# Engineering a nanobody against ClpS

The target is the ATP-dependent Clp protease adapter protein ClpS from Actinomycetes.

Target sequence: MTQPTSSPAPSEEQTSAPSWRTVVHDDPINLMSYVAWVFESYFGFDAMTANRLMMEVHTRGRAVVSSGSREAMETDVQAMHTYGLLATIEGDS

Starting nanobody, numbered sequentially along the chain: QVQLVESGGGMVQPGGSLRLSCAASGFAVSIFPMSWVRRAPGKGPEWVSTIMARGGSRSYADSVKGRFTISRDNAKNTLYLQMNSLKPEDTALYYCARMDFDFLTGPFFHWGQGTQVTVSS

Backbone model:
């Protein structure tokens, strides 16, 4: 097996300047189970990751769900809006 | 309304090929994971393949790996399944599927009517 065994961000290394992020915000309407389902359905996260991010949205009011180019993050934000979630794009500050 | 209409099935000899189509309406195929599921006579549903929304990664059941290819055309809002090297075991009613979420009951699937594939010697 030549693949890494660690997570997508295993070393916390800053290999390049981060560009943009998609942030999902807490809202009073959507069920927690629905939010987790959206994270699994759109991003393809496993259940554990999707529930962790959903709990972050719930407990901290927001969670970063993706990072990358501005165009890719705008696409992700629009997808979240299509699913009925509150989402914004953020640049690296 | 979500609608899924499968087509492209038929009879084919072992070793043959077919390409199934699933015309979707009421949603964009690019935003939801899309799957093919089949039901052979006397058996329950068997997952065949999924294409993910973000990034478009594809996965396949072991029984079809290397022979089937899932794809989509976002402009035509259509999902495809290219089936090569068909075997009699592939005989089934093939459905495309999209998962949805019901407030009261949780996740459920939208299914089309299915398209019959028959592989006979």
């Amino acid at each position: 097996m030549t693949q890494p065994t660690s997570s997508p961000a295993p070393s916390e290394e800053q290999t390049s300047a981060p560009s943009w992020r998609t942030v999902v915000h807490d809202d009073p309407i959507n069920l927690m189970s629905y939010v987790a389902w959206v994270f699994e359905s759109y991003f393809g996260f496993d259940a554990m990751t999707a529930n962790r991010l959903m709990m972050e949205v719930h407990t901290r009011g927001r969670a970063v769900v993706s990072s990358g180019s501005r165009e890719a993050m705008e696409t992700d934000v629009q997808a979240m809006h299509t699913y009925g979630l509150l989402a914004t794009i953020e640049g690296d500050s | 309304q979500v609608q899924l209409v499968e087509s492209g099935g038929g009879m084919v000899q072992p070793g043959g090929s077919l390409r199934l189509s699933c015309a979707a309406s009421g949603f964009a195929v690019s935003i939801f994971p899309m799957s093919w599921v089949r039901r052979a006579p006397g058996k329950g549903p068997e997952w065949v393949s999924t294409i993910m929304a973000r990034g478009g990664s594809r996965s396949y059941a072991d029984s079809v790996k290397g022979r089937f290819t899932i794809s989509r055309d976002n402009a035509k809002n259509t999902l495809y399944l290219q089936m090569n090297s068909l075997k009699p075991e592939d005989t089934a009613l093939y459905y495309c599927a999209r998962m949805d979420f019901d407030f009261l009951t949780g996740p459920f699937f939208h299914w089309g009517q299915g398209t019959q594939v028959t592989v006979s010697s």

Every structure and outcome here reflects a computational prediction of the interface, not a laboratory measurement.

## 1. I31->V and M52->G

Where I31->V and M52->G are made, the binder's predicted affinity climbs sharply. In CDR1, I31 rests against the target's T82 and Y83 and makes a backbone hydrogen bond to Y83. The shorter V31 keeps these interactions and also meets target A79. Binder M52 in CDR2 only grazes the target's E40, S41 and G44, and glycine makes no lasting contact.

Trimming both side chains may let the loops settle closer to the target's helices, although the two contributions cannot be separated. This variant becomes the incumbent, the design on which further changes are made.

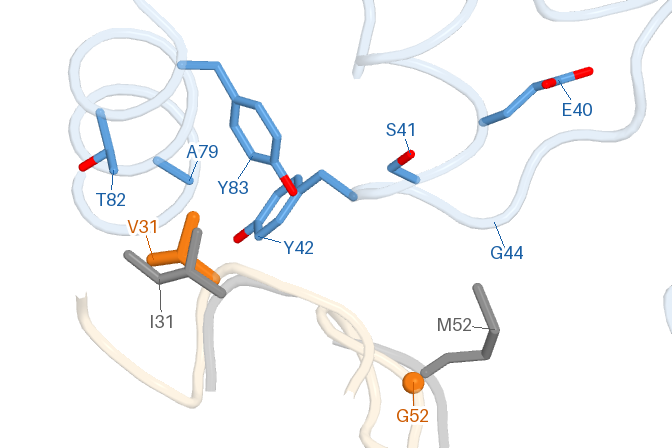
I31->V and M52->G near target E40, S41, G44, A79, T82 and Y83, with old side chains in gray, new ones in orange and target residues in blue. Here and below, any dashes link polar atoms that lie close in one sampled model; some don't hold up in repeat predictions, and the text doesn't count them.

## 2. V31->W and F101->V

The predicted outcome of V31->W and F101->V is a large loss of binding. In the incumbent, V31 fits against target A79, T82 and Y83, while F101 in CDR3 lies against target S33, Y34 and W37. The variant cannot be placed reliably on the target, so its contacts are unknown.

Tryptophan may crowd a site that suits valine, and valine may be too short to replace a ring among aromatic neighbours. Neither change is kept.

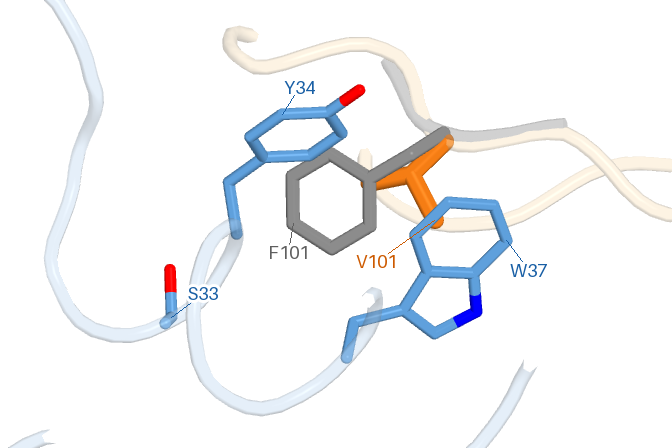
F101->V beside target S33, Y34 and W37, with the variant superimposed on the incumbent's pose.

## 3. F32->D and P107->N

The binder with F32->D and P107->N should bind far less avidly than the incumbent. Before the changes, F32 in CDR1 sits against target T82 and Y83, and P107 in CDR3 brushes target W37. Afterwards, no dependable binding arrangement emerges.

Aspartate puts a charge where a ring covered the target's surface, which is probably costly, and losing proline may loosen CDR3. The incumbent stays.

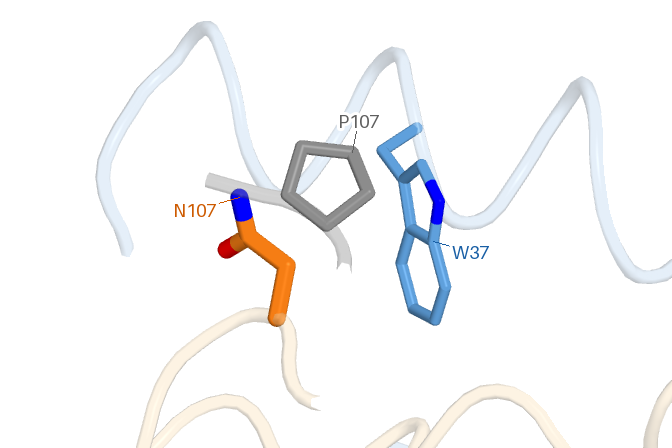
P107->N near target W37, with the variant overlaid on the incumbent's pose.

## 4. A53->V and M99->W

Following A53->V and M99->W, the binder is predicted to bind much more weakly. In CDR2, V53 retains alanine's contact with target Y42 and adds a hydrogen bond between its backbone and that of target S41. In CDR3, W99 retains methionine's contact with target W37 and also reaches target E40.

However, the binder as a whole shifts. One reading is that the extra bulk pushes it out of a better fit, a cost that the new contacts do not repay. Both changes are dropped.

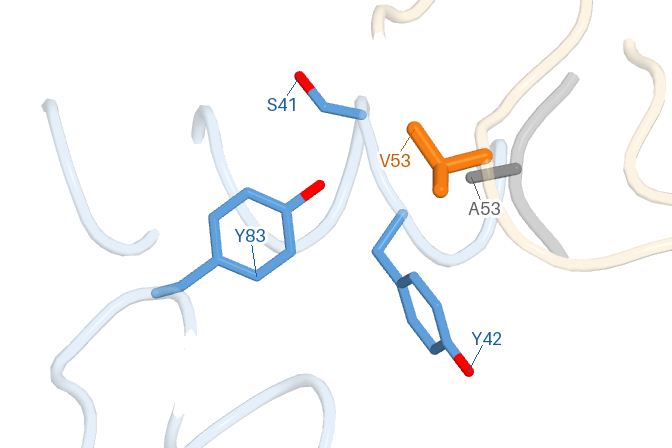
A53->V with target S41, Y42 and Y83.

## 5. F32->A and F103->Q

Weaker binding is computed for F32->A and F103->Q. Where F32 lay against target T82 and Y83, A32 only skims Y83, and the binder's neighbouring V31 loses its packing against both. In CDR3, Q103 keeps phenylalanine's contacts with target L31 and Y34 and adds hydrogen bonds to target N30 and the L31 backbone.

The damage in CDR1 seems to outweigh those bonds, suggesting that the F32 ring also helps to seat V31. The incumbent is retained.

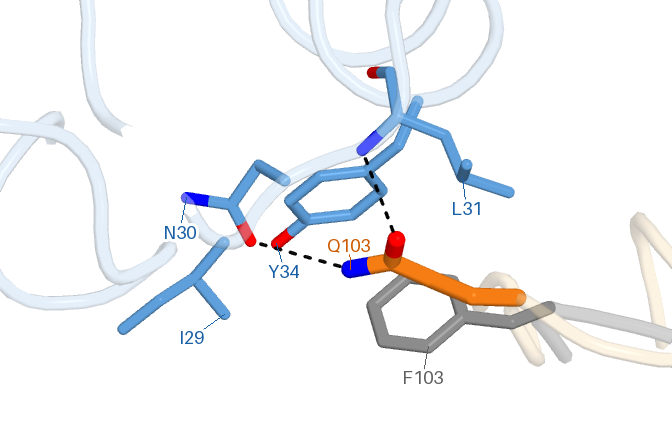
F103->Q with target I29, N30, L31 and Y34.

## 6. F32->L and R54->K

Where F32->L and R54->K are made, modelled affinity falls. In CDR2, K54 reproduces the interactions of arginine: a backbone-to-backbone hydrogen bond with target Y42, packing against target Y42, F43 and D76, and a salt bridge to D76. Binder L32, however, makes only glancing contact with target S41 and Y83, and binder V31 again loses its packing against target T82 and Y83.

Position 32 is therefore the likelier cause. Leucine is hydrophobic but apparently cannot stand in for the flat ring. Neither change is carried forward.

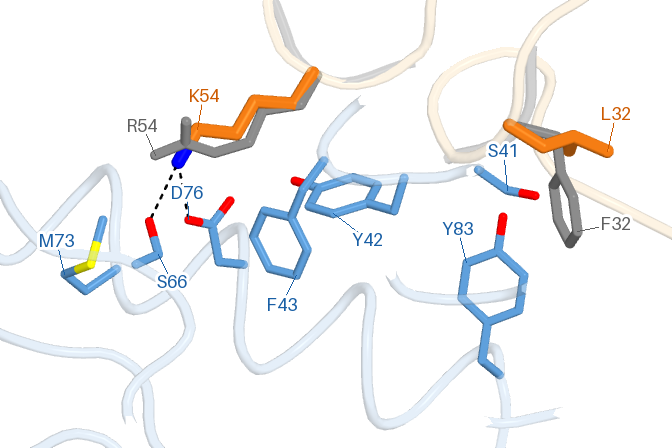
R54->K and F32->L among target residues including S41, Y42, F43, D76 and Y83.

## 7. A28->P and F103->D

The predicted outcome of A28->P and F103->D is a gain in binding. In CDR1, A28 has no persistent contact, whereas P28 rests against target T82. In CDR3, D103 keeps the contact with target L31 but gives up the one with target Y34.

Proline may both extend the CDR1 patch and stiffen the loop, though the gain cannot be assigned to it alone. Position 103 evidently can do without a ring. The variant becomes the incumbent, carrying both changes.

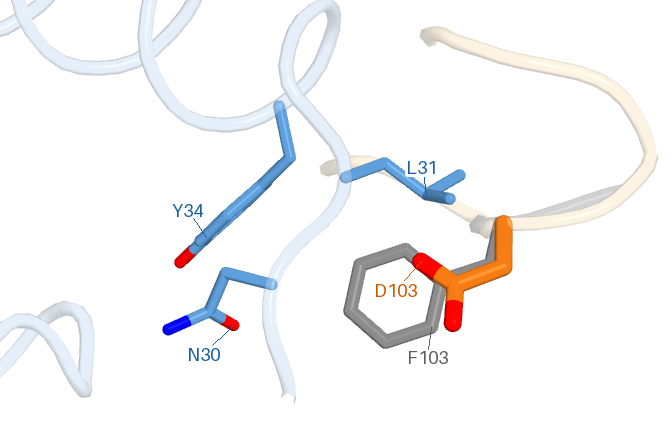
F103->D with target N30, L31 and Y34.

## 8. D103->Y and P107->M

The binder with D103->Y and P107->M should bind about as avidly as the incumbent. Y103 lies against target L31 just as aspartate does, while M107 loses proline's light touch on target W37.

The similar contacts fit the similar outcome and suggest that position 103 accepts quite different side chains. The incumbent keeps D103 and P107.

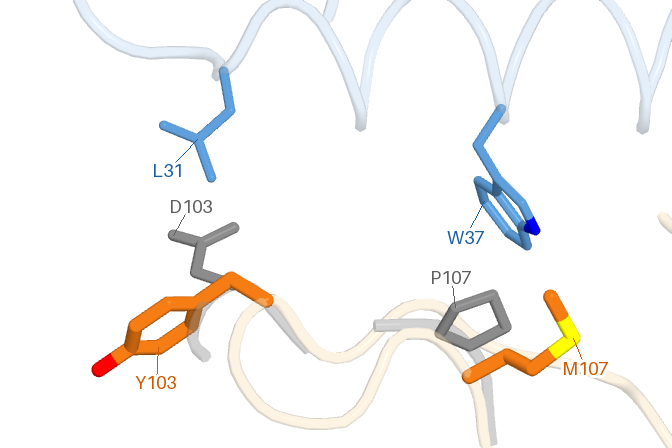
D103->Y and P107->M with target L31 and W37.

## 9. P33->T and F101->M

Following P33->T and F101->M, the binder is expected to bind far more weakly. In the incumbent, P33 in CDR1 meets target S41, and F101 covers target S33, Y34 and W37. The variant has no well-defined position on the target.

Flexible methionine may be a poor substitute for a rigid aromatic face, and threonine may relax a loop shape that proline holds. Both changes are discarded.

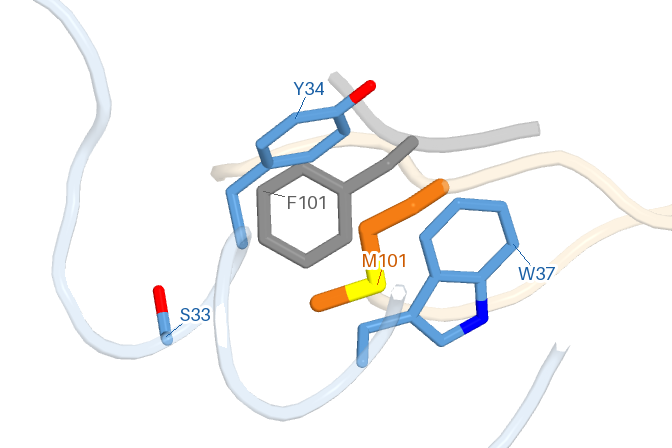
F101->M with target S33, Y34 and W37.

## 10. F101->I and D103->P

Much weaker binding is computed for F101->I and D103->P. I101 still meets target Y34 and W37 but no longer S33, and P103 scarcely reaches target L31, against which aspartate rested. Binder M99 also loses its packing against target W37.

CDR3 thus loosens its hold at several points. Branched isoleucine may cover the helix less well than a ring, and proline may distort the loop. The incumbent is unchanged.

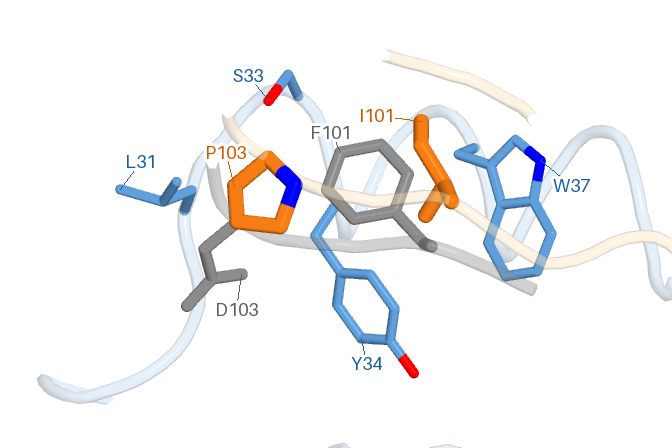
F101->I and D103->P with target L31, S33, Y34 and W37.

## 11. S30->K and D103->Y

Where S30->K and D103->Y are made, predicted affinity drops steeply. Y103 keeps the contact with target L31, adds one with target Y34 and forms a hydrogen bond to target N30. In CDR1, S30 grazes target Y42, whereas K30 finds no stable partner. Binder R54 also loses its backbone hydrogen bond with Y42.

Because D103->Y is tolerated in variant 8, albeit with a different companion, suspicion falls on the long, charged lysine, which may disturb the fit around Y42. Neither change is kept.

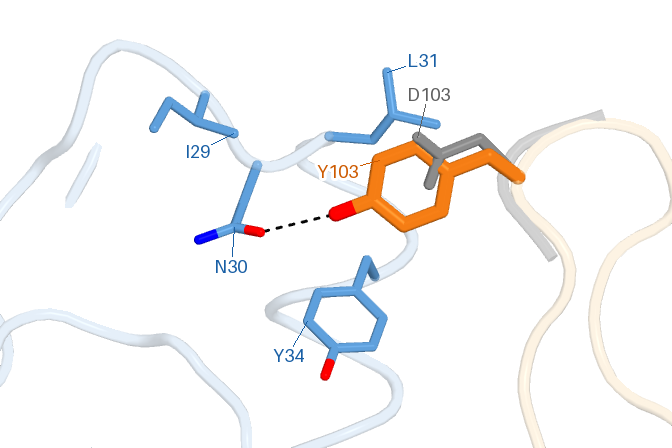
D103->Y with target I29, N30, L31 and Y34.

## 12. S30->K and F101->L

The computed outcome of S30->K and F101->L is a large loss of binding. The changes replace a serine that brushes target Y42 and the ring that lies on target S33, Y34 and W37. No trustworthy arrangement of the complex results.

Leucine lacks an aromatic face, but K30 is already suspect, so this variant says little about leucine alone. The incumbent stands.

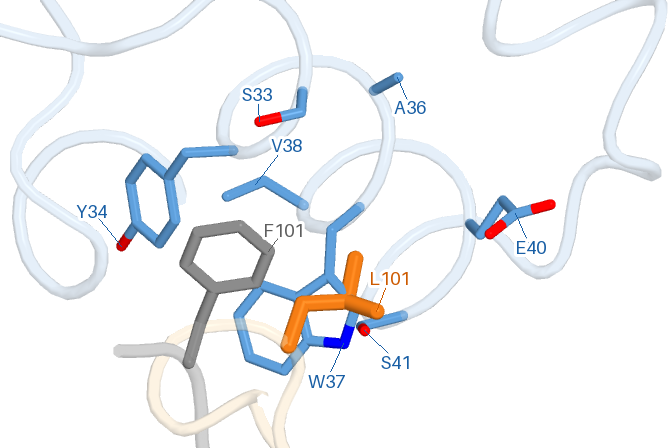
F101->L near target residues including S33, Y34 and W37, with the variant superimposed on the incumbent's pose.

## 13. P33->T and F101->Y

The binder with P33->T and F101->Y should bind far less avidly than the incumbent. Its placement is too uncertain to tell whether T33 still meets target S41, or whether Y101 still covers target S33, Y34 and W37.

Tyrosine preserves the ring, so its added hydroxyl may be unwelcome, or the loss of P33, shared with variant 9, may be damaging enough. Both changes are set aside.

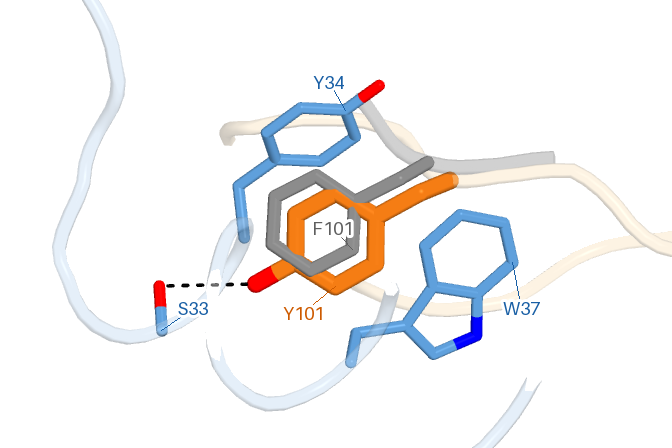
F101->Y with target S33, Y34 and W37.

## 14. V31->L and F101->R

Following V31->L and F101->R, the binder is predicted to bind much more weakly, and no reliable complex is available to inspect. Leucine may fit less neatly than valine against target A79, T82 and Y83. Arginine brings a charge to phenylalanine's site on target S33, Y34 and W37.

Although arginine can stack on aromatic rings, shedding its surrounding water may cost too much here. The incumbent remains.

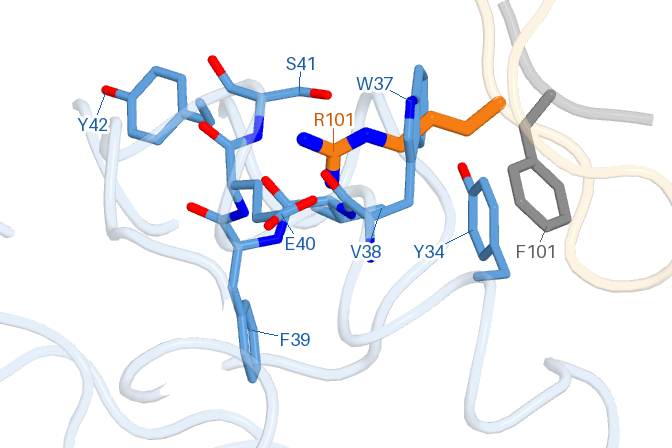
F101->R near target residues including Y34, W37 and E40, with the variant overlaid on the incumbent's pose.

## 15. D100->Y and F109->E

Much tighter binding is computed for D100->Y and F109->E, both in CDR3. Y100 only brushes target W37, as aspartate did, and position 109 has no lasting target contact before or after. Binder M99 loses its packing against W37, while binder P107 now rests against that ring.

These contacts do not explain so large a gain, though an altered loop shape is one possibility. The variant becomes the incumbent with both changes.

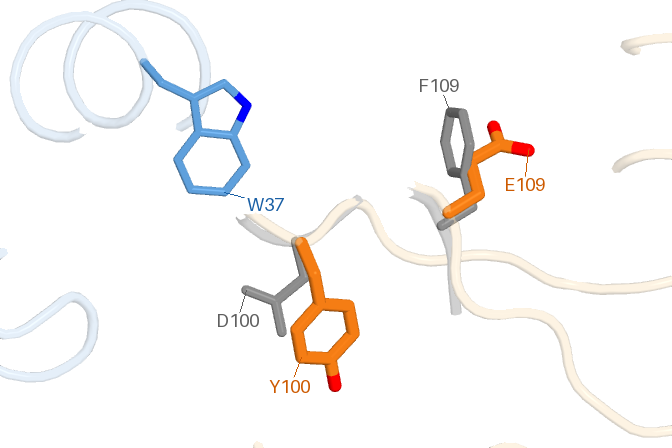
D100->Y and F109->E with target W37.

## 16. P33->Q and F101->W

Where P33->Q and F101->W are made, modelled affinity plunges. The incumbent sets P33 against target S41 and F101 against target S33, Y34 and W37, but the variant finds no convincing position.

Tryptophan may be too large for the site, and glutamine lacks proline's compact rigidity. Either could be responsible, and neither is kept.

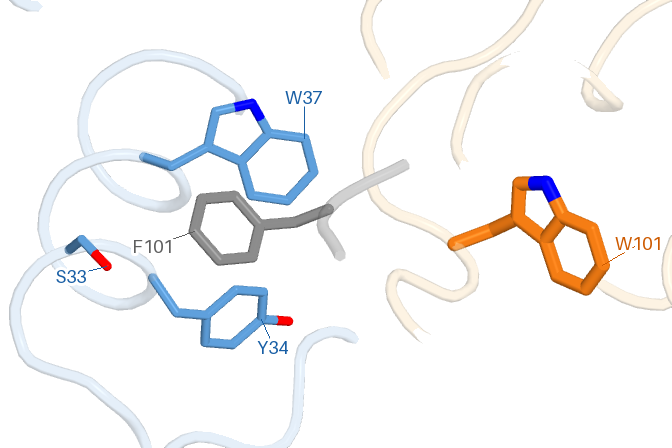
F101->W beside target S33, Y34 and W37, with the variant superimposed on the incumbent's pose.

## What ClpS wants from a binder

The best design is variant 15, which carries A28->P, I31->V, M52->G, D100->Y, F103->D and F109->E and is predicted to bind far more tightly than the starting nanobody.

Final sequence: QVQLVESGGGMVQPGGSLRLSCAASGFPVSVFPMSWVRRAPGKGPEWVSTIGARGGSRSYADSVKGRFTISRDNAKNTLYLQMNSLKPEDTALYYCARMYFDDLTGPFEHWGQGTQVTVSS

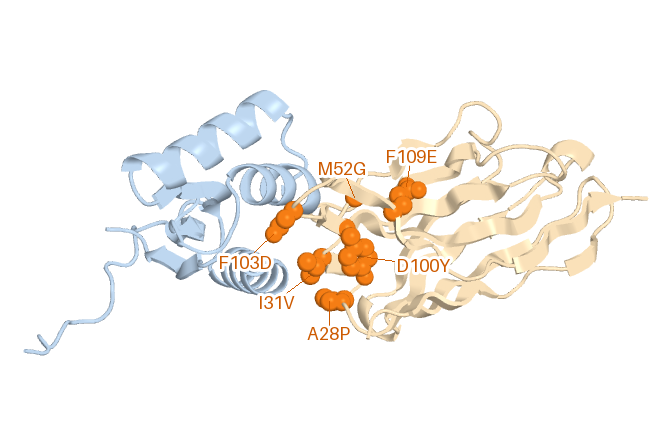
The final complex, with the target in pale blue, the binder in pale orange and side chains that differ from the start as orange spheres.

In CDR1, the predictions favor compact nonpolar residues beside an aromatic ring: P28, V31 and F32 together cover the target's helical patch of A79, T82 and Y83, while P33 meets target S41. In CDR2, they favor small residues at 52 and 53, with A53 against target Y42, and a positive side chain at 54 to pair with target D76. The backbone of R54 also bonds to target Y42.

In CDR3, they favor phenylalanine at 101 against target S33, Y34 and W37, with P107 also on W37. Every variant replacing F101 fares far worse, although each carries a second change. Position 103, beside target L31, is more permissive, and Y100 and E109 are favored as a pair for reasons the contacts leave open.

The predictions argue against removing the ring at 32 and against lysine at 30. Less certainly, they disfavor replacing P33 or adding bulk at 31, 53 or 99. They also favor preserving the existing fit over gaining hydrogen bonds at its expense.